A surface that sets arginines and acidic side chains beside exposed leucines and aromatic rings asks a binder to pair charges and cover nonpolar patches within the same small area. Such a site, on a DUF433 domain-containing protein from Myxococcia, was the target of an antibody Fv. All structures were computed rather than measured, as was every judgement of whether a change raised, lowered or preserved binding.

Target sequence: MSGLPPVRVMHPHIELKAEDGAPFVRGTRIAVRRLYAWHKGGTSVETLLRRYPTLGPARLFDALAFAYDNLDLVEADLARERSLLAETDPDRPPAPMKQAKLPF

Starting design: VH: QVQLVQSGAEVKKPGSSVKVSCKVSGGTFSSYATNWVRQAPGQGLEWMGRIDPKDGETNYAQKFQGRVTITADESTSTAYMELSSLRSEDTAVYYCARSYEDYPFRIWGQGTMVTVSS VL: DIQMTQSPSSLSASVGDRVTITCQASQDIVFGVNWYQHKPGKAPNLLISDAKRLQTGVPSRFSGSGSGTHFTFTISSLQPEDIATYYCQHNIIDEPVTFGQGTKLEIK

Numbering is sequential along each chain; binder residues are marked VH or VL, and unmarked residues belong to the target. In the starting model, CDR-H3 paired VH E101 with R33 and VH D102 with R34 and R51. CDR-H1 lay along the helix bearing L84 and T88, CDR-H2 met D20 and R29, and CDR-L1 covered W38, R50 and R51.

The first variant, VH Y103H with VL F31I, lowered predicted binding. In the starting design, VH Y103 of CDR-H3 hydrogen-bonded to R34 and lay against L85 and R92, while VL F31 of CDR-L1 covered W38, T43 and R51. The variant could not be placed reliably on the target, so its contacts offered no explanation, and the starting design was retained.

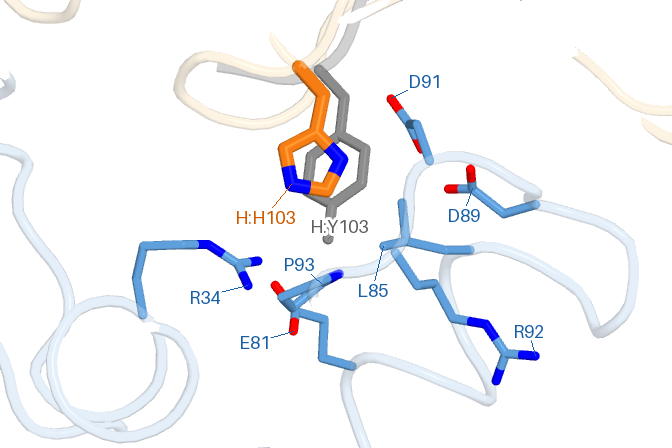
VH Y103H near target R34, E81, L85 and R92, with the old side chain in gray, the new one in orange and target residues in blue. In every panel, a dashed line is a polar contact in that particular model; the description keeps to bonds found in a majority of the models.

With VH T58V/R98S, recognition of the target was predicted to continue essentially unaltered. Position 58 in CDR-H2 made no lasting contact as either threonine or valine. VH R98, at the base of CDR-H3, had rested against T88, and serine gave up that contact at little apparent cost. Neither change was kept.

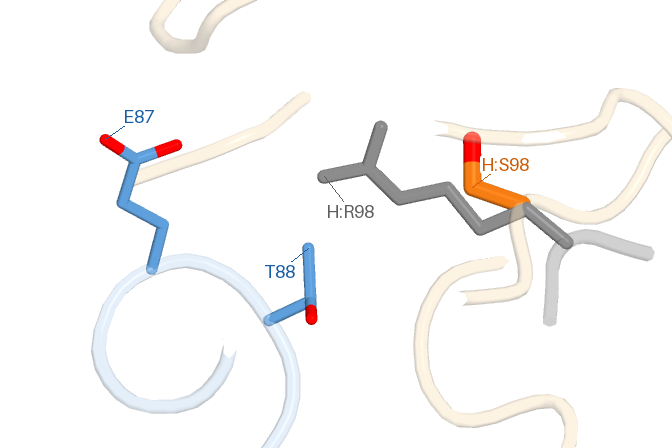
VH R98S near target E87 and T88.

When VH S31Y/Y103H was introduced, the binder was predicted to bind better. VH Y31 in CDR-H1 kept the contact with L84 that serine had made, now with a ring well suited to a leucine surface. VH H103 stayed against L85 but exchanged the tyrosine's hydrogen bond to R34 for one to E81, a natural partner for an imidazole donor. Elsewhere, VL D94 gained a salt bridge with R29 and VH R106 lost one with D91. Since VH Y103H had also appeared in the first variant, its value may have depended on the accompanying change. This variant became the best design so far.

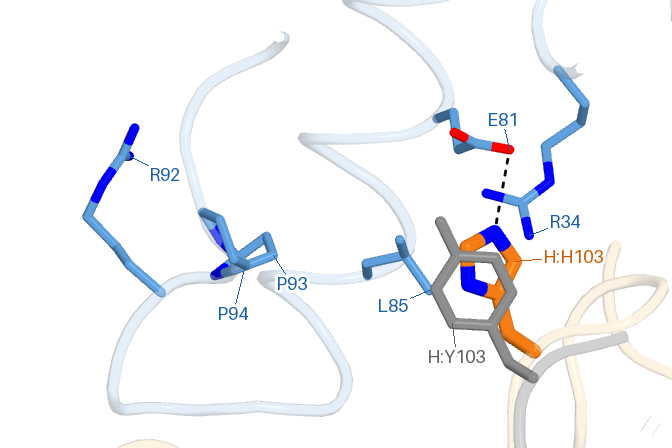
VH Y103H near target R34, E81, L85 and R92.

The modelled complex was much weaker with VH G27L/E101Y. VH G27 in CDR-H1 had only grazed E87, whereas VH E101 had formed a salt bridge with R33 despite the nearby like charge of E81. Tyrosine cannot supply that charge, which may have mattered, but the variant yielded no dependable structure in which to check. It was discarded.

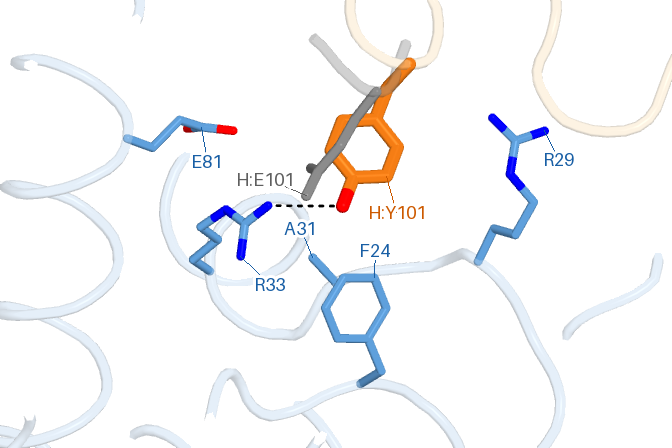
VH E101Y near target F24, R29, R33 and E81.

Here VH G27R/Y100L raised predicted binding. In CDR-H3, VH Y100 had hydrogen-bonded to R33 and lain against E81 and L84; leucine instead settled against L85, a plausible match of two aliphatic side chains. Its neighbours gained contacts: VH E101 with F24, VH H103 with R34, and VH D102 through a hydrogen bond to Y52. VH R27 had no stable partner, and CDR-H1 lost its hydrogen bonds to E87. Both changes were kept in what was now the best design so far.

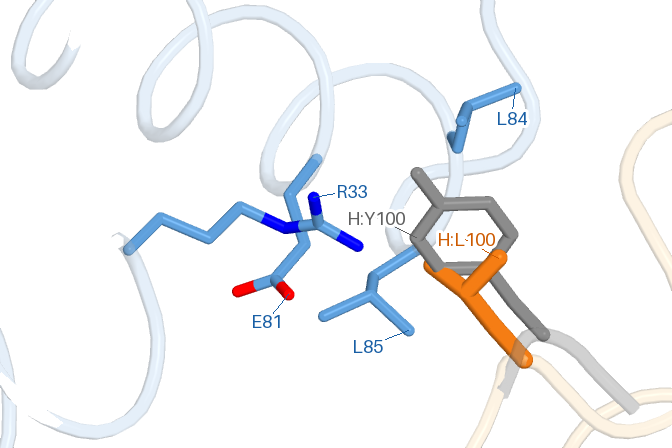
VH Y100L near target R33, E81, L84 and L85.

Recognition was expected to stay about the same after VH R106I with VL G32N/I93V. Isoleucine at VH 106, in CDR-H3, gave up the arginine's contact with L85 and only skimmed T88 and D89. VL N32 in CDR-L1 reached R51 more fully than glycine had, and VL V93 in CDR-L3 preserved the contacts with R29, I30 and Y52. The binder shifted on the target with no net benefit, and the changes were not adopted.

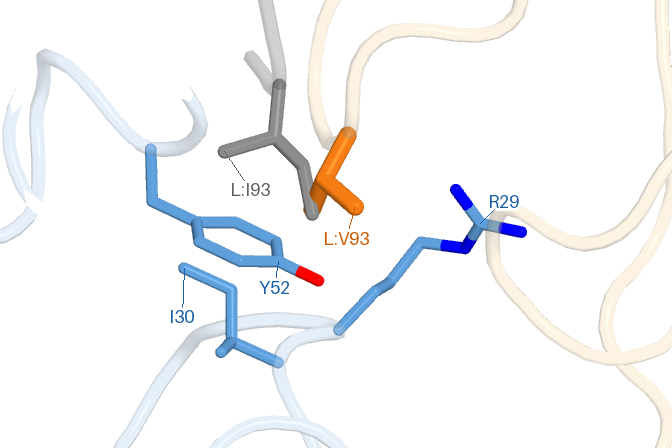
VL I93V near target R29, I30 and Y52.

With VH Y32T/L100I, the binder was predicted to bind far worse. VH Y32 in CDR-H1 had hydrogen-bonded to the backbone of L84, whereas the much shorter threonine held no contact. VH I100 still lay against L85. Loss of the tyrosine's reach was therefore the more visible defect, although a cost from the branched isoleucine could not be excluded. The variant was set aside.

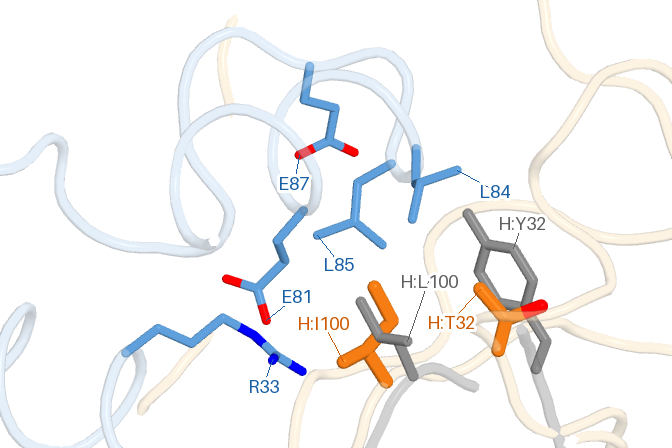
VH Y32T/L100I near target R33, E81, L84, L85 and E87.

When VH D102E and VL D94L were introduced, the computed complex was weaker. The longer VH E102 retained the salt bridges with R34 and R51 and the hydrogen bond to Y52, and added one to W38, but VH H103 lost its contact with R34. In CDR-L3, a marginal contact of VL D94 with R29 gave way to an equally marginal one of leucine with T54. The contacts did not clearly explain the decline, though removing an acid near an arginine may have contributed. Both aspartates were retained.

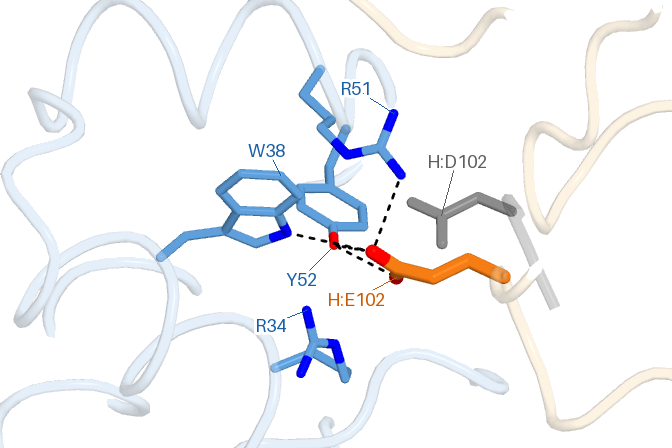
VH D102E near target R34, W38, R51 and Y52.

The combination of VH H103E and VL I92Q sharply lowered predicted binding. Glutamate formed salt bridges with R34 and R92 but abandoned the histidine's contacts with E81 and L85. In CDR-L3, VL Q92 lost the isoleucine's faint contact with R51. The binder moved, breaking both the VH E101 salt bridge with R33 and the VH Y32 bond to the L84 backbone. New ion pairs apparently did not compensate for those disrupted interactions, and the variant was rejected.

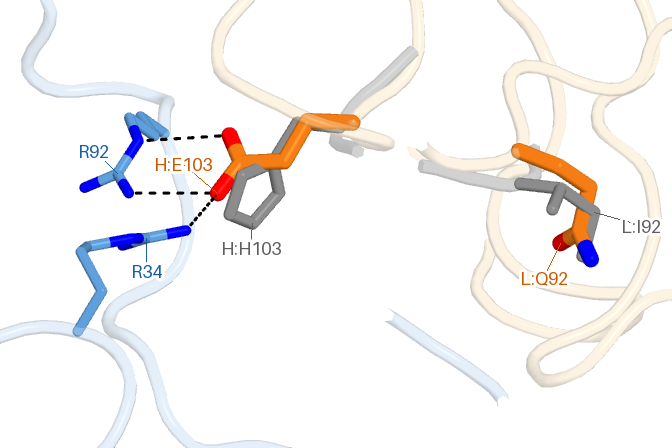
VH H103E and VL I92Q with target R34 and R92, the earlier binder superposed on the new pose.

Recognition was predicted to deteriorate markedly with VL D50Y/R53N. Both original CDR-L2 residues had lain against W38. VL Y50 kept that contact, reached F104 and hydrogen-bonded to R34, while VL N53 left W38 and only brushed F104. Meanwhile, Y52 lost its contacts with VH D102 and VL I93. The bulkier ring may have unsettled the neighbouring loops, and the loss of two charged side chains may also have counted. The best design so far was unchanged.

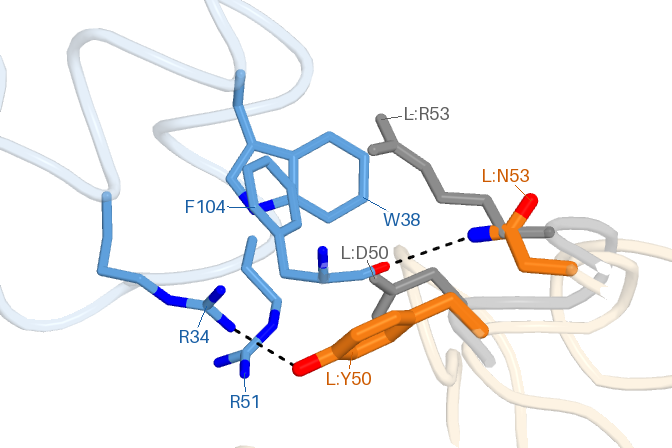
VL D50Y/R53N near target R34, W38, R51 and F104.

The variant VH E101V/H103T was also expected to bind much worse. Valine touched R29 but provided neither the salt bridge with R33 nor the contact with F24. Threonine scarcely reached R34 and lost E81 and L85 altogether, and the binder shifted. Two short, branched side chains seemed unable to replace these CDR-H3 interactions, and neither was kept.

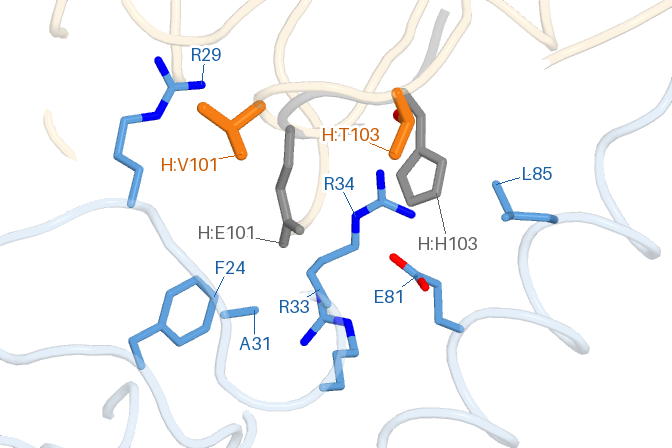
VH E101V/H103T near target F24, R29, R33, R34, E81 and L85.

When VH Y32V was combined with VL D50K, the modelled complex was far weaker. Valine rested against T88 but, like threonine before it, lacked the bond to the L84 backbone. VL K50 still touched W38, yet it reversed a charge near the basic R34 and R51, a likely source of repulsion. VH E101 also lost F24, and VH D102 lost its bond to Y52. Either change could have been responsible, and both were dropped.

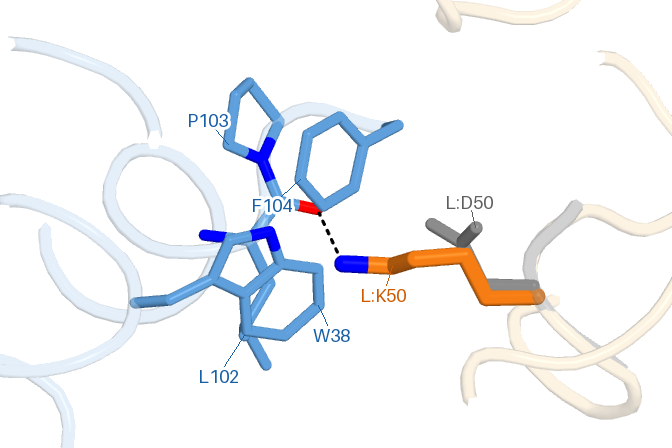
VL D50K near target W38, L102, P103 and F104, the earlier binder superposed on the new pose.

Here VL I29T/D50W greatly lowered predicted binding. In CDR-L1, VL T29 gained a backbone hydrogen bond with R51, which isoleucine had only grazed. VL W50 left W38 for P93 and P94 and hydrogen-bonded to D91. The binder was displaced, VH E101 took over R34 from VH D102, and VH Y32 lost its bond to L84. Taken with the tyrosine and lysine variants, this suggested that VL 50 favored a small acidic residue, although it was never changed alone. The variant was discarded.

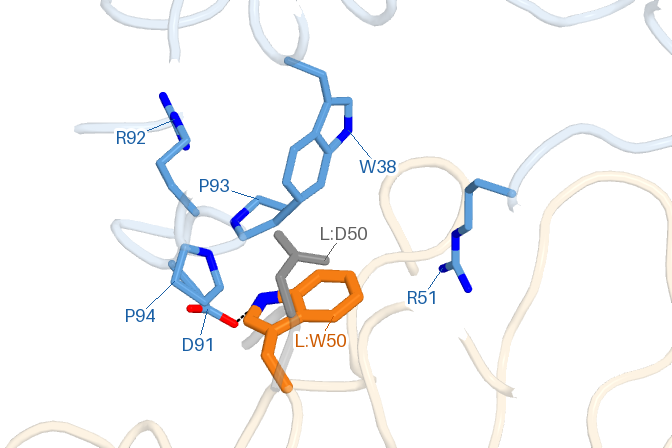
VL D50W near target W38, R51, D91, P93 and P94.

With VH R27G and VL G32N/I93V, recognition was predicted to deteriorate. VL N32 again met R51, and VL V93 kept R29 and I30 but lost Y52. With glycine back at VH 27, VH T28 regained hydrogen bonding to E87. Because the same two VL changes had been tolerated alongside VH R106I, the comparison hinted that VH R27 was useful, for reasons its contacts did not reveal. The arginine stayed, and the VL changes were left out.

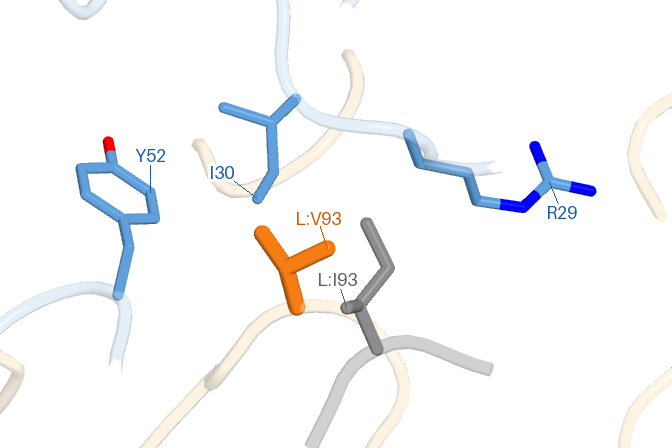
VL I93V near target R29, I30 and Y52.

Given VH K54R and VL G32N/E95Y, the binder was predicted to bind better. In CDR-H2, VH K54 had by then only a slight contact with E19. Arginine formed a salt bridge with D20 and lay against K17 and F24, as suits its broad, flat guanidinium group, despite the proximity of R33. VL N32 contacted R51, and in CDR-L3, VL Y95 met P53, where glutamate had found no partner; aromatic rings often sit well on proline. The individual contributions were not separated, and all three changes entered the best design so far.

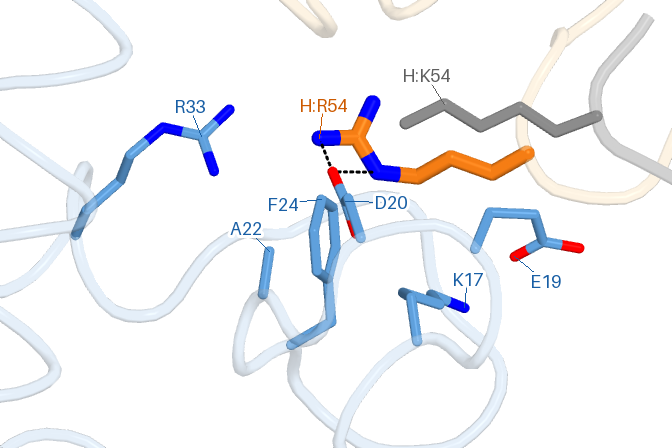
VH K54R near target K17, E19, D20, F24 and R33.

When VH R106I and VL V33L were introduced, the computed complex was scarcely different. Isoleucine reduced the arginine's contact with L85 to a light touch on L85 and T88, and position 33 in CDR-L1 had no lasting contact as valine or leucine. Both positions appeared tolerant, and the changes were not kept.

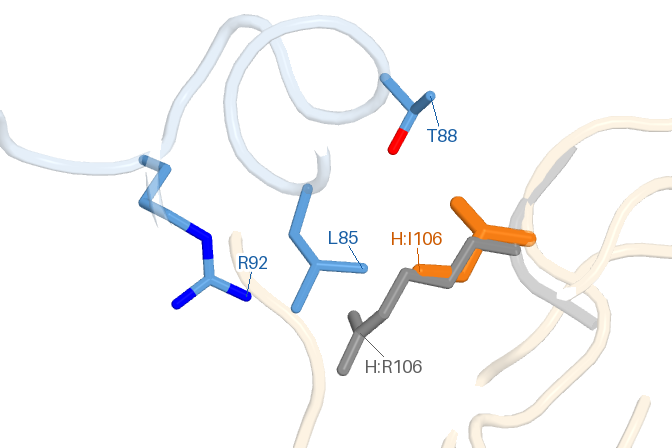
VH R106I near target L85, T88 and R92.

The pair VH A33D/R106I kept predicted binding steady. In CDR-H1, aspartate turned the alanine's slight contact with R29 into a salt bridge, while VH I106 only skimmed T88. VH Y31 lost its contact with D20, and VH R54 its contact with K17. The new ion pair may have been offset by these losses, or redundant because VH D52 already engaged R29. This variant was not adopted.

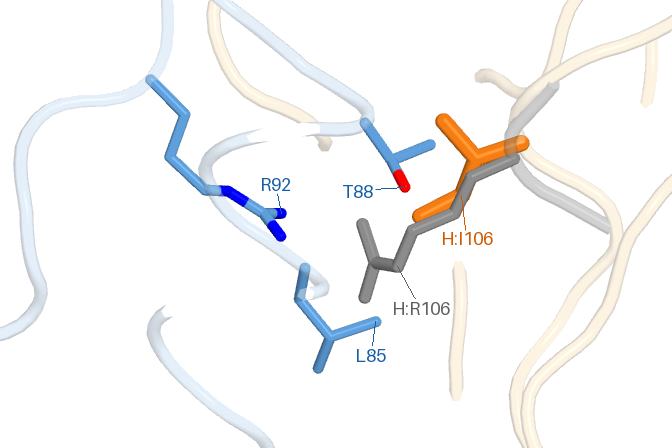
VH R106I alongside target L85, T88 and R92.

The best design overall carried VH G27R/S31Y/K54R/Y100L/Y103H and VL G32N/E95Y. It had a confidently modelled interface and was predicted to bind far better than the starting design.

Final design: VH: QVQLVQSGAEVKKPGSSVKVSCKVSGRTFSYYATNWVRQAPGQGLEWMGRIDPRDGETNYAQKFQGRVTITADESTSTAYMELSSLRSEDTAVYYCARSLEDHPFRIWGQGTMVTVSS VL: DIQMTQSPSSLSASVGDRVTITCQASQDIVFNVNWYQHKPGKAPNLLISDAKRLQTGVPSRFSGSGSGTHFTFTISSLQPEDIATYYCQHNIIDYPVTFGQGTKLEIK

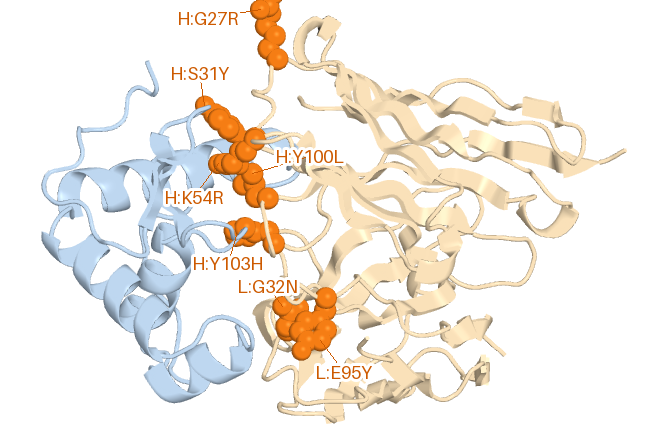
The whole final complex, with the target in pale blue, the binder in pale orange and side chains that differ from the start as orange spheres.

Although every variant combined several changes, the predictions consistently favored an acidic CDR-H3 facing the target's arginines, with glutamate at VH 101 for R33 and aspartate at VH 102 for R34, R51 and Y52. Along the E81 to T88 helix, they favored histidine at VH 103, leucine at VH 100, and tyrosines at VH 31 and VH 32, the latter reaching the L84 backbone. The preferred periphery had arginine at VH 54 for D20 and F24, tyrosine at VL 95 for P53, asparagine at VL 32 for R51, and phenylalanine at VL 31 and aspartate at VL 50 beside W38. Arginine at VH 27 was tentatively favored, while VH 98 and VH 106 appeared permissive. The predictions argued against shortening VH Y32, removing the charge of VH E101, placing glutamate or threonine at VH 103, putting bulky or basic residues at VL 50, and adding polar contacts at the expense of those already anchoring CDR-H3.